# Side-chain changes in a minibinder against a streptococcal GNAT toxin

The target was the GNAT-domain toxin component of a Streptococcus toxin-antitoxin system: MPEIIDYGSWLGDIKKASSLFDCGDSHVNDYFKKRSGNDSSRRLLLYVSENQILGFVTVSLANLKMSIQNHNEIETDAVLYINGLGVDRKHHREKIGSHLLQVAFSISLSIDMMAPIKGVYLVALREAMDFCDEFEFTYLSRDPMSDFNSKEFPMFLSIETIKDLGILPYLNAYELNDE

The starting design was a 94-residue minibinder: MISKEEVLELFAEGLSIILDNPELDEVTVDKKGKQTFRKDEDGYIFIKVNLSDDDPDDPENPDKKEWVNVAFKLSSSKEKIARKFEEMMKVLYN

Predicted structure:
């Protein structure tokens, strides 16, 4: 039975399963293998089935400077940043990426309950823009060097829109489920 | 600082031209710098707009530029496009 689980909690053979993981993009594969594991700035979540890693998502907190207001202000917009998301190429049509993204949304809702955040932020490759757009992400960049010829597209989704998706907060530590 | 109304006007001007002229895949509006509206082959409109407050009476910031890049898919519903625009404005004017 597939599950999404924190890297540090999975009892499978992480070294072997990580070596076999291939999402079809060498940069994403390398990111996963070099940055596998939790640290002080990131959490790694795995989509696992039958002792295999079928997908991953990494999340962190970040601050963005998106406002056009006073540049002298140090205030920034707090967001959940998706550092990476990958799905094994043999499993691309199984909605694994959607499930991983929904867990990130669930995490963002839990964080917002404790301290407000603006939403979820990621940097998409061009081929991922349609996938992110289906979840209502918007390409939004303040970089003067960004344009339609860019290879990377910063995308944002507001916490208000996430609240409208009907997804439950990520409540591992304090869940009060009667359902 | 550029007002919300001025931002709406910049977007409306370029969008009106590019949407009303289906043979065009790019429009440049030379207003407060170059504002670019471009359709791509996948049905996205990419918009690059200068939001700087180009107050001609502010000698300390004559060349200040405040760029925003946004894109949305033309096949999206009007409600979805409006929601994306509202989110952009909330972030920019937070």
């Amino acid at each position: 039975m597939p599950e999404i689980i924190d890297y540090g909690s999975w009892l499978g053979d992480i070294k072997k399963a990580s070596s076999l993981f291939d999402c079809g993009d060498s940069h994403v594969n390398d990111y996963f293998k070099k940055r596998s594991g939790n640290d002080s700035s990131r959490r790694l979540l795995l989509y696992v089935s039958e002792n295999q890693i079928l997908g991953f998502v990494t999340v962190s907190l970040a601050n963005l400077k998106m406002s056009i207001q006073n540049h002298n202000e140090i205030e920034t917009d707090a967001v959940l940043y998706i550092n990476g998301l990958g799905v094994d190429r043999k499993h691309h049509r199984e909605k694994i990426g959607s499930h991983l993204l929904q867990v990130a949304f669930s995490i963002s809702l839990s964080i917002d309950m404790m301290a407000p955040i603006k939403g979820v932020y990621l940097v998409a490759l061009r081929e991922a823009m349609d996938f992110c757009d289906e979840f209502e992400f918007t390409y939004l960049s303040r970089d003067p060097m960004s344009d339609f010829n860019s290879k990377e597209f910063p995308m944002f989704l507001s916490i208000e829109t996430i609240k409208d998706l009907g997804i439950l907060p990520y409540l591992n530590a304090y869940e009060l489920n009667d359902e | 600082m550029i007002s919300k109304e001025e931002v709406l006007e910049l977007f409306a001007e370029g969008l009106s031209i590019i949407l009303d002229n289906p043979e065009l895949d790019e429009v440049t509006v030379d207003k407060k710098g170059k504002q670019t509206f471009r359709k791509d082959e996948d049905g996205y409109i990419f918009i690059k707009v200068n939001l700087s407050d180009d107050d001609p009476d502010d000698p300390e910031n004559p060349d200040k530029k405040e760029w925003v890049n946004v894109a949305f898919k033309l096949s999206s519903s009007k409600e979805k496009i409006a929601r994306k625009f509202e989110e952009m404005m909330k972030v920019l004017y937070n």

The site centered on the target's strand from Thr138 to Ser141, which paired with the binder's fourth strand. On one side, the binder's third strand met target Met129, Tyr139, Phe148 and Phe153. On the other, its second helix ran past target Asp133, Glu136 and Ser158 toward the loop carrying Met66 and Ile68.

Every structure and binding outcome described here was computed, not measured. Each trial changed the template, meaning the best design so far, which at first was the starting design.

## Trial 1: valine at 88

The binder received valine in place of Met88, a helix residue that only grazed target Leu140. Predicted binding was weaker. Valine rested against Leu140, but a backbone hydrogen bond between binder Ala71 and target Tyr139 disappeared. A short, branched side chain may have seated the helix less well.

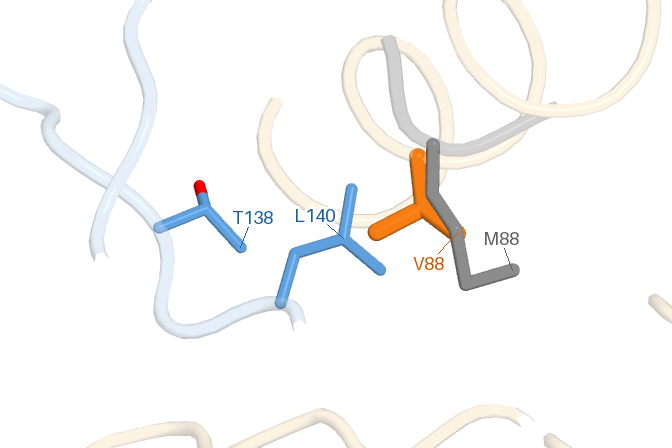
Valine in place of Met88 near target Thr138 and Leu140, with the old side chain gray, the new one orange and target residues blue. Here and below, any dashes link polar atoms that lie close in one sampled model; some don't hold up in repeat predictions, and the text doesn't count them.

## Trial 2: aspartate at 46, methionine at 91

Aspartate went in place of Phe46, which lay against target Met129, Tyr139, Phe148 and Phe153, and methionine in place of Val91, which touched target Met66, Leu140 and Phe156. Predicted binding was about the same. Aspartate kept only Phe148, while methionine added Lys118 to valine's partners, so a loss and a gain may have offset each other.

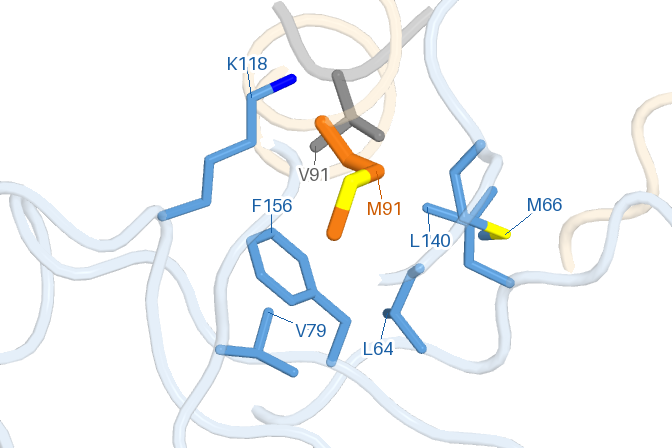
Methionine in place of Val91, with target Met66, Lys118, Leu140 and Phe156.

## Trial 3: asparagine at 84 and 92

Asparagine was put in place of both Lys84, salt-bridged to target Asp133, and Leu92, which touched target Ile68 and made backbone hydrogen bonds to it and Ser67. The design was predicted to bind far worse. Asn84 hydrogen-bonded to target Thr138 and Asn92 to Arg142, apparently poor substitutes for the lost salt bridge and loop contacts.

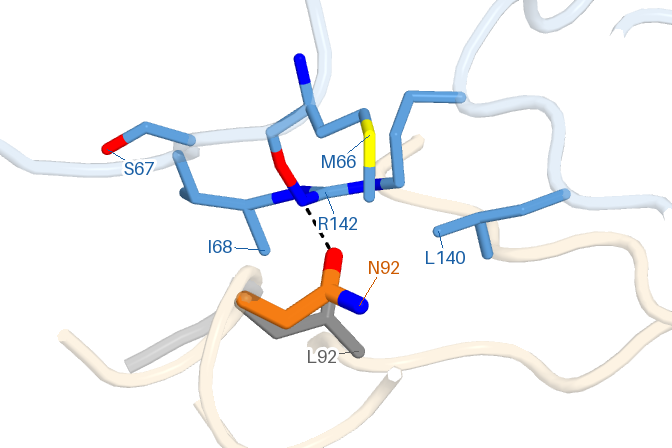
Asparagine in place of Leu92, with target Ser67, Ile68 and Arg142.

## Trial 4: asparagine at 48, aspartate at 68

This trial set asparagine in place of Lys48, which hydrogen-bonded to the target backbone at Pro144 and Ser146, and aspartate in place of Val68, which leaned on target Arg142. The pair was computed to be strongly unfavorable. Asp68 formed a salt bridge with Arg142, but Asn48, probably too short, found no stable partner. Either change could have been responsible.

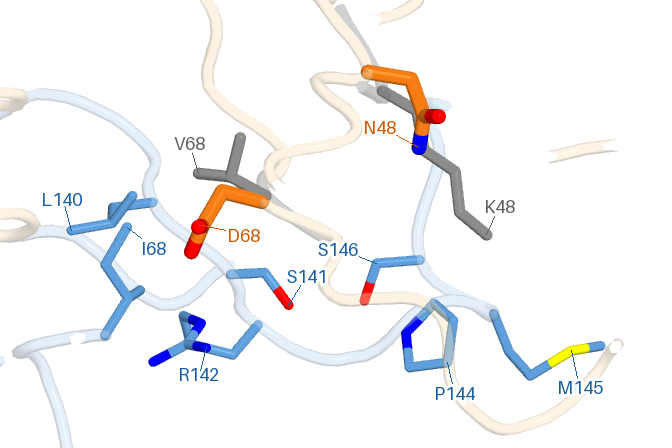
Aspartate in place of Val68 and asparagine in place of Lys48, with target Arg142, Pro144 and Ser146.

## Trial 5: isoleucine at 84

Isoleucine stood in place of Lys84, which reached target Asp133, Glu136, Thr138 and the backbone of Phe137. Predicted binding weakened. Only the Thr138 contact survived, suggesting that this acidic patch suited a long, positive side chain.

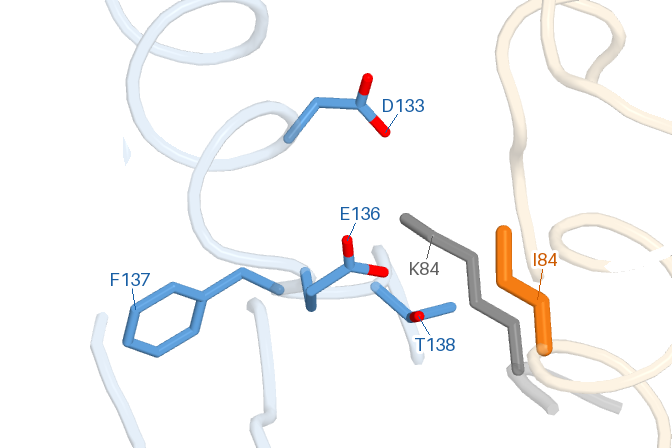
Isoleucine in place of Lys84, with target Asp133, Glu136, Phe137 and Thr138.

## Trial 6: arginine at 92

Arginine was tried in place of Leu92, the helix residue holding target Ser67 and Ile68. Predicted binding was much weaker. Arginine kept those contacts and added hydrogen bonds, but brought its charge close to target Arg142, and binder Asn69 lost its backbone pairing with target Ser141. Repulsion was a plausible cause.

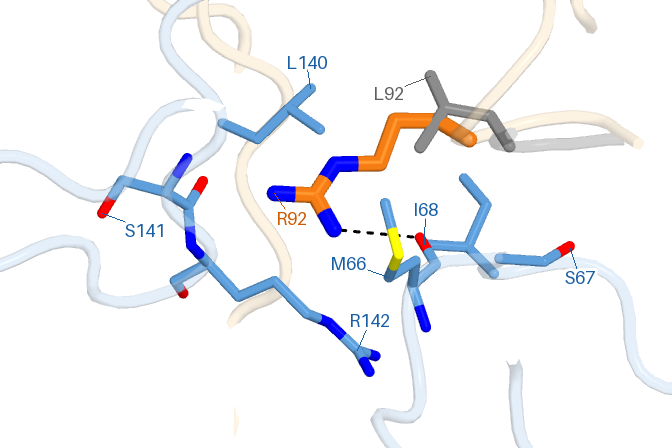
Arginine in place of Leu92, with target Ile68, Ser141 and Arg142.

## Trial 7: tryptophan at 46

The third strand received tryptophan in place of Phe46, amid target Met129, Tyr139, Phe148 and Phe153. The change was computed to be favorable and entered the template. Tryptophan kept those partners and reached Asp147, probably covering the largely aromatic patch more fully. Binder Lys80 and Lys84 also gained salt bridges to target Glu136.

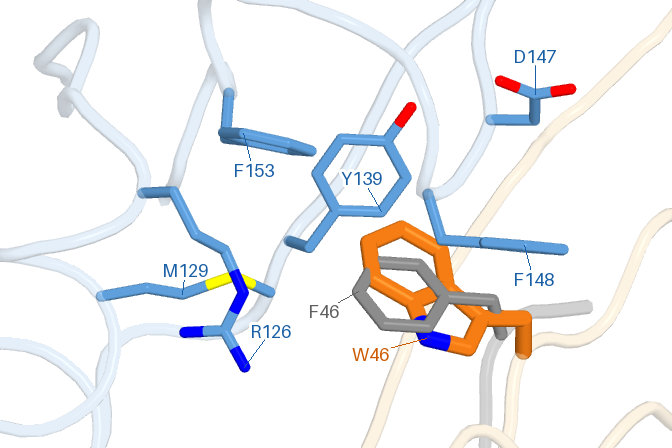
Tryptophan in place of Phe46, with target Met129, Tyr139, Asp147, Phe148 and Phe153.

## Trial 8: tyrosine at 46, asparagine at 87

Tyrosine went in place of Trp46 on the aromatic patch, and asparagine in place of Glu87, which hydrogen-bonded to target Ser158. The design was predicted to bind much worse. Tyrosine missed Asp147, asparagine bonded to Thr161 instead of Ser158, and both lysine bridges to target Glu136 vanished. Both changes may have contributed.

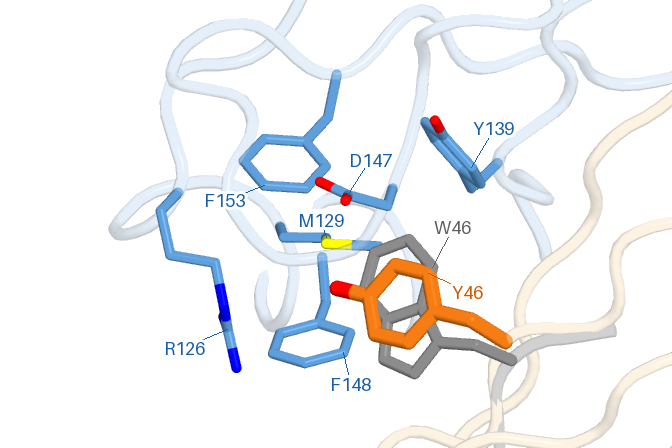
Tyrosine in place of Trp46, with target Met129, Tyr139, Asp147, Phe148 and Phe153.

## Trial 9: serine at 69, tyrosine at 87

Serine was put in place of Asn69, which touched target Tyr139 and hydrogen-bonded to the backbone of Ser141 and Asp143. With it came tyrosine in place of Glu87, the partner of target Ser158. Predicted binding was weaker. Serine kept only the backbone pairing with Ser141, and tyrosine merely rested on Thr161. Lost hydrogen bonds at either position could explain the result.

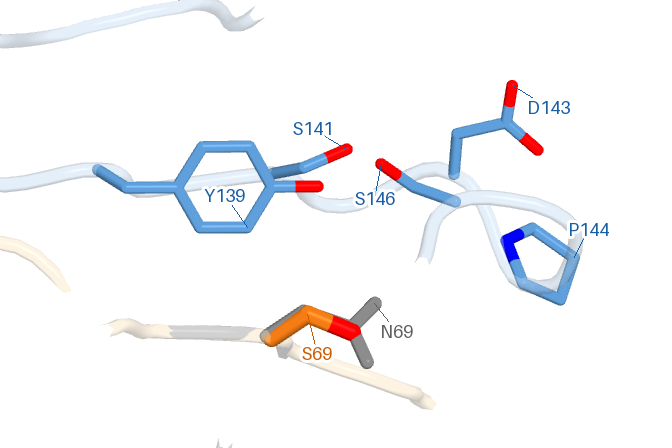
Serine in place of Asn69, with target Tyr139, Ser141 and Asp143.

## Trial 10: proline at 87, lysine at 93

The helix took proline in place of Glu87, bonded to target Ser158, and lysine in place of Tyr93, which lay against target Ile68. The combination was computed to be highly unfavorable. Both new residues made only glancing contact, and proline, lacking a backbone amide hydrogen, may also have distorted the helix.

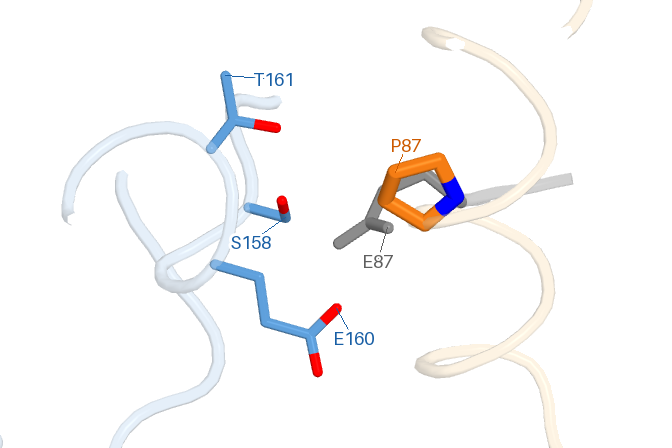
Proline in place of Glu87, with target Ser158, Glu160 and Thr161.

## Trial 11: aspartate at 70

Aspartate stood in place of Val70, a fourth-strand residue that brushed target Tyr139 and Leu140. Predicted binding was far weaker. Aspartate made little contact, and neighboring binder Trp67 and Ala71 lost their backbone hydrogen bonds to the target. A charge in this nonpolar setting probably disturbed the strand pairing.

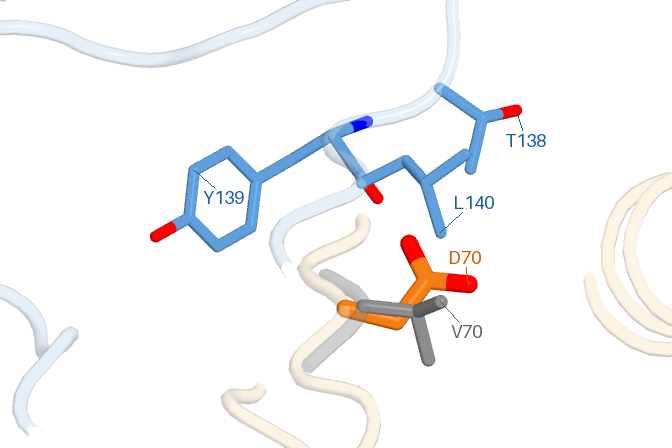
Aspartate in place of Val70, with target Thr138, Tyr139 and Leu140.

## Trial 12: tyrosine at 72, glycine at 92

Tyrosine went in place of Phe72, which touched target Thr138, and glycine in place of Leu92, now against target Met66 and backbone-bonded to Ile68. The design was predicted to bind far worse. Tyrosine kept its contact, while glycine kept the backbone bond but lost Met66. Glycine's flexibility and missing side chain made it the likelier cause, though it was not tested alone.

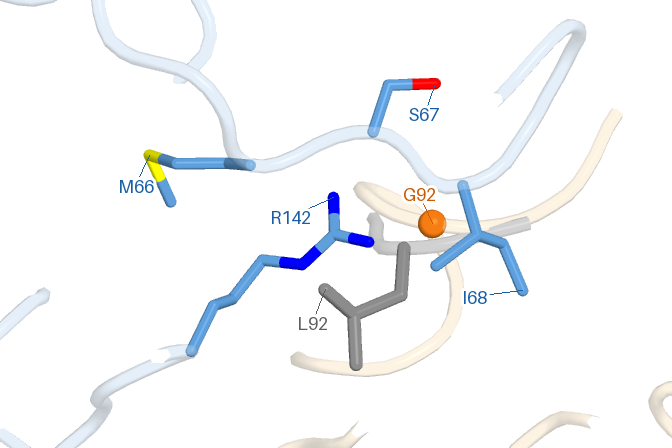
Glycine in place of Leu92, with target Met66, Ser67 and Ile68.

## Trial 13: threonine at 68

Threonine was tried in place of Val68, which in this template only skimmed target Leu140, Ser141 and Arg142. Predicted binding was essentially unchanged. The similarly shaped threonine hydrogen-bonded to the Ser141 backbone, a gain perhaps canceled as binder Asn69 and Ala71 loosened their hold on target Tyr139.

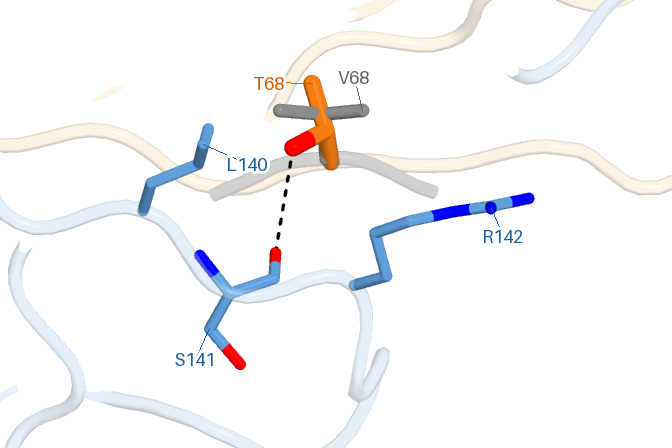
Threonine in place of Val68, with target Leu140, Ser141 and Arg142.

## Trial 14: methionine at 38

The second strand received methionine in place of Arg38, which lightly touched target Phe148. The change was computed to be neutral. Methionine settled against the ring, but this peripheral contact apparently added little.

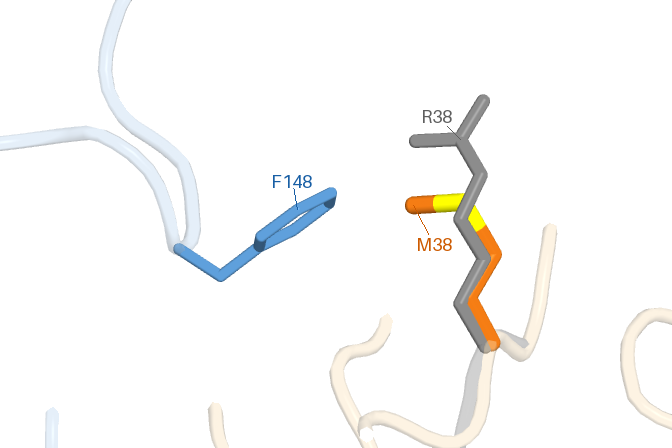
Methionine in place of Arg38, beside target Phe148.

## Trial 15: asparagine at 80, valine at 92

Asparagine went in place of Lys80, salt-bridged to target Glu136, and valine in place of Leu92, which met target Met66 and the Ile68 backbone. The design was predicted to bind better, and both changes joined the template. Asn80 scarcely reached Glu136, but binder Arg83 took up the bridge. Val92 lost Met66, kept the Ile68 bond and added a backbone bond to Ser67. A compact nonpolar residue may have suited the loop, although neither change could be credited alone.

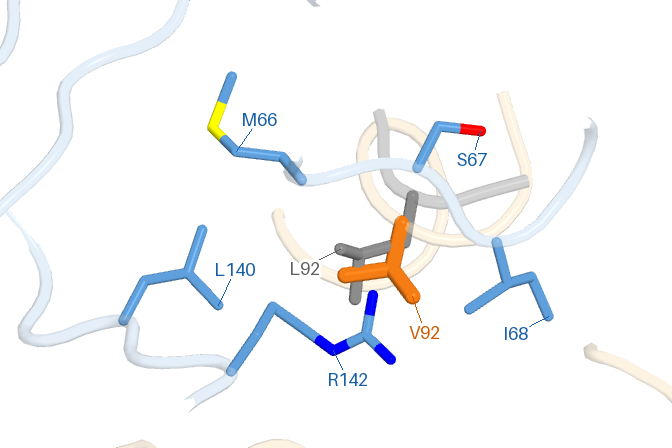
Valine in place of Leu92, with target Met66, Ser67 and Ile68.

## Trial 16: phenylalanine at 44, isoleucine at 91

This trial set phenylalanine in place of Tyr44, which hydrogen-bonded to target Asp130 and the Met129 backbone, and isoleucine in place of Val91, against target Met66 and Phe156. Predicted binding hardly moved. Phenylalanine gave up the hydrogen bonds but lay against Arg126 and Met129, while isoleucine added Lys118. The extra packing may have compensated for the missing hydroxyl.

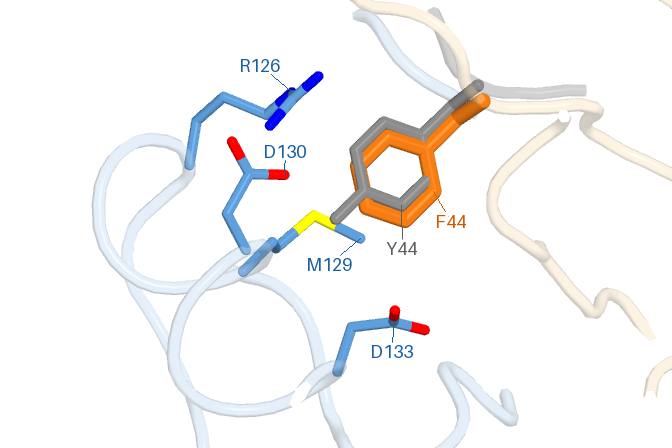
Phenylalanine in place of Tyr44, with target Arg126, Met129 and Asp130.

## Trial 17: glutamine at 64, methionine at 91

Glutamine stood in place of Lys64, a loop residue with no lasting target contact, and methionine in place of Val91, beside target Met66 and Phe156. The design was predicted to bind about as well as the template. Glutamine also found no partner, while methionine additionally reached target Leu64, Asp77 and Lys118. The position seemed to tolerate bulk without rewarding it.

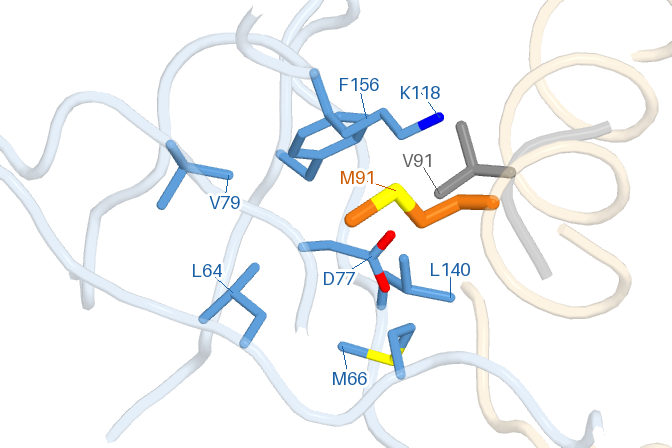
Methionine in place of Val91, with target Leu64, Met66, Asp77, Lys118 and Phe156.

## The final design

The best design overall came from trial 15: MISKEEVLELFAEGLSIILDNPELDEVTVDKKGKQTFRKDEDGYIWIKVNLSDDDPDDPENPDKKEWVNVAFKLSSSKENIARKFEEMMKVVYN

It carried tryptophan in place of Phe46, asparagine in place of Lys80 and valine in place of Leu92. Its interface was modelled with confidence, and it was predicted to bind far better than the starting design.

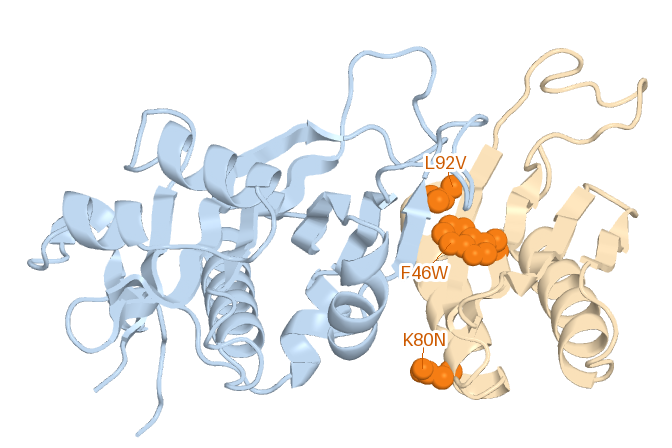
The final complex, with the target pale blue, the binder pale orange and the changed side chains as orange spheres.

## What the target wants from a binder

The predictions favored tryptophan at binder position 46, covering the target patch of Met129, Tyr139, Phe148 and Phe153. Along the fourth strand they favored nonpolar Val70 and, less certainly, Asn69, whose side chain bonded to the target backbone.

On the helix, they favored lysine at 84 facing target Asp133 and Glu136, methionine over valine at 88, and a modest nonpolar residue at 92 beside the target's Ile68 loop. Valine, isoleucine and methionine all appeared acceptable at 91. Glu87, Lys48 and Tyr93 seemed worth keeping, although they were only ever changed alongside another residue.

The predictions argued against aspartate at 70, arginine at 92 near target Arg142 and, from paired changes, proline at 87 or glycine or asparagine at 92. Added contacts alone did not ensure stronger predicted binding, particularly when bonds along the paired strands were lost.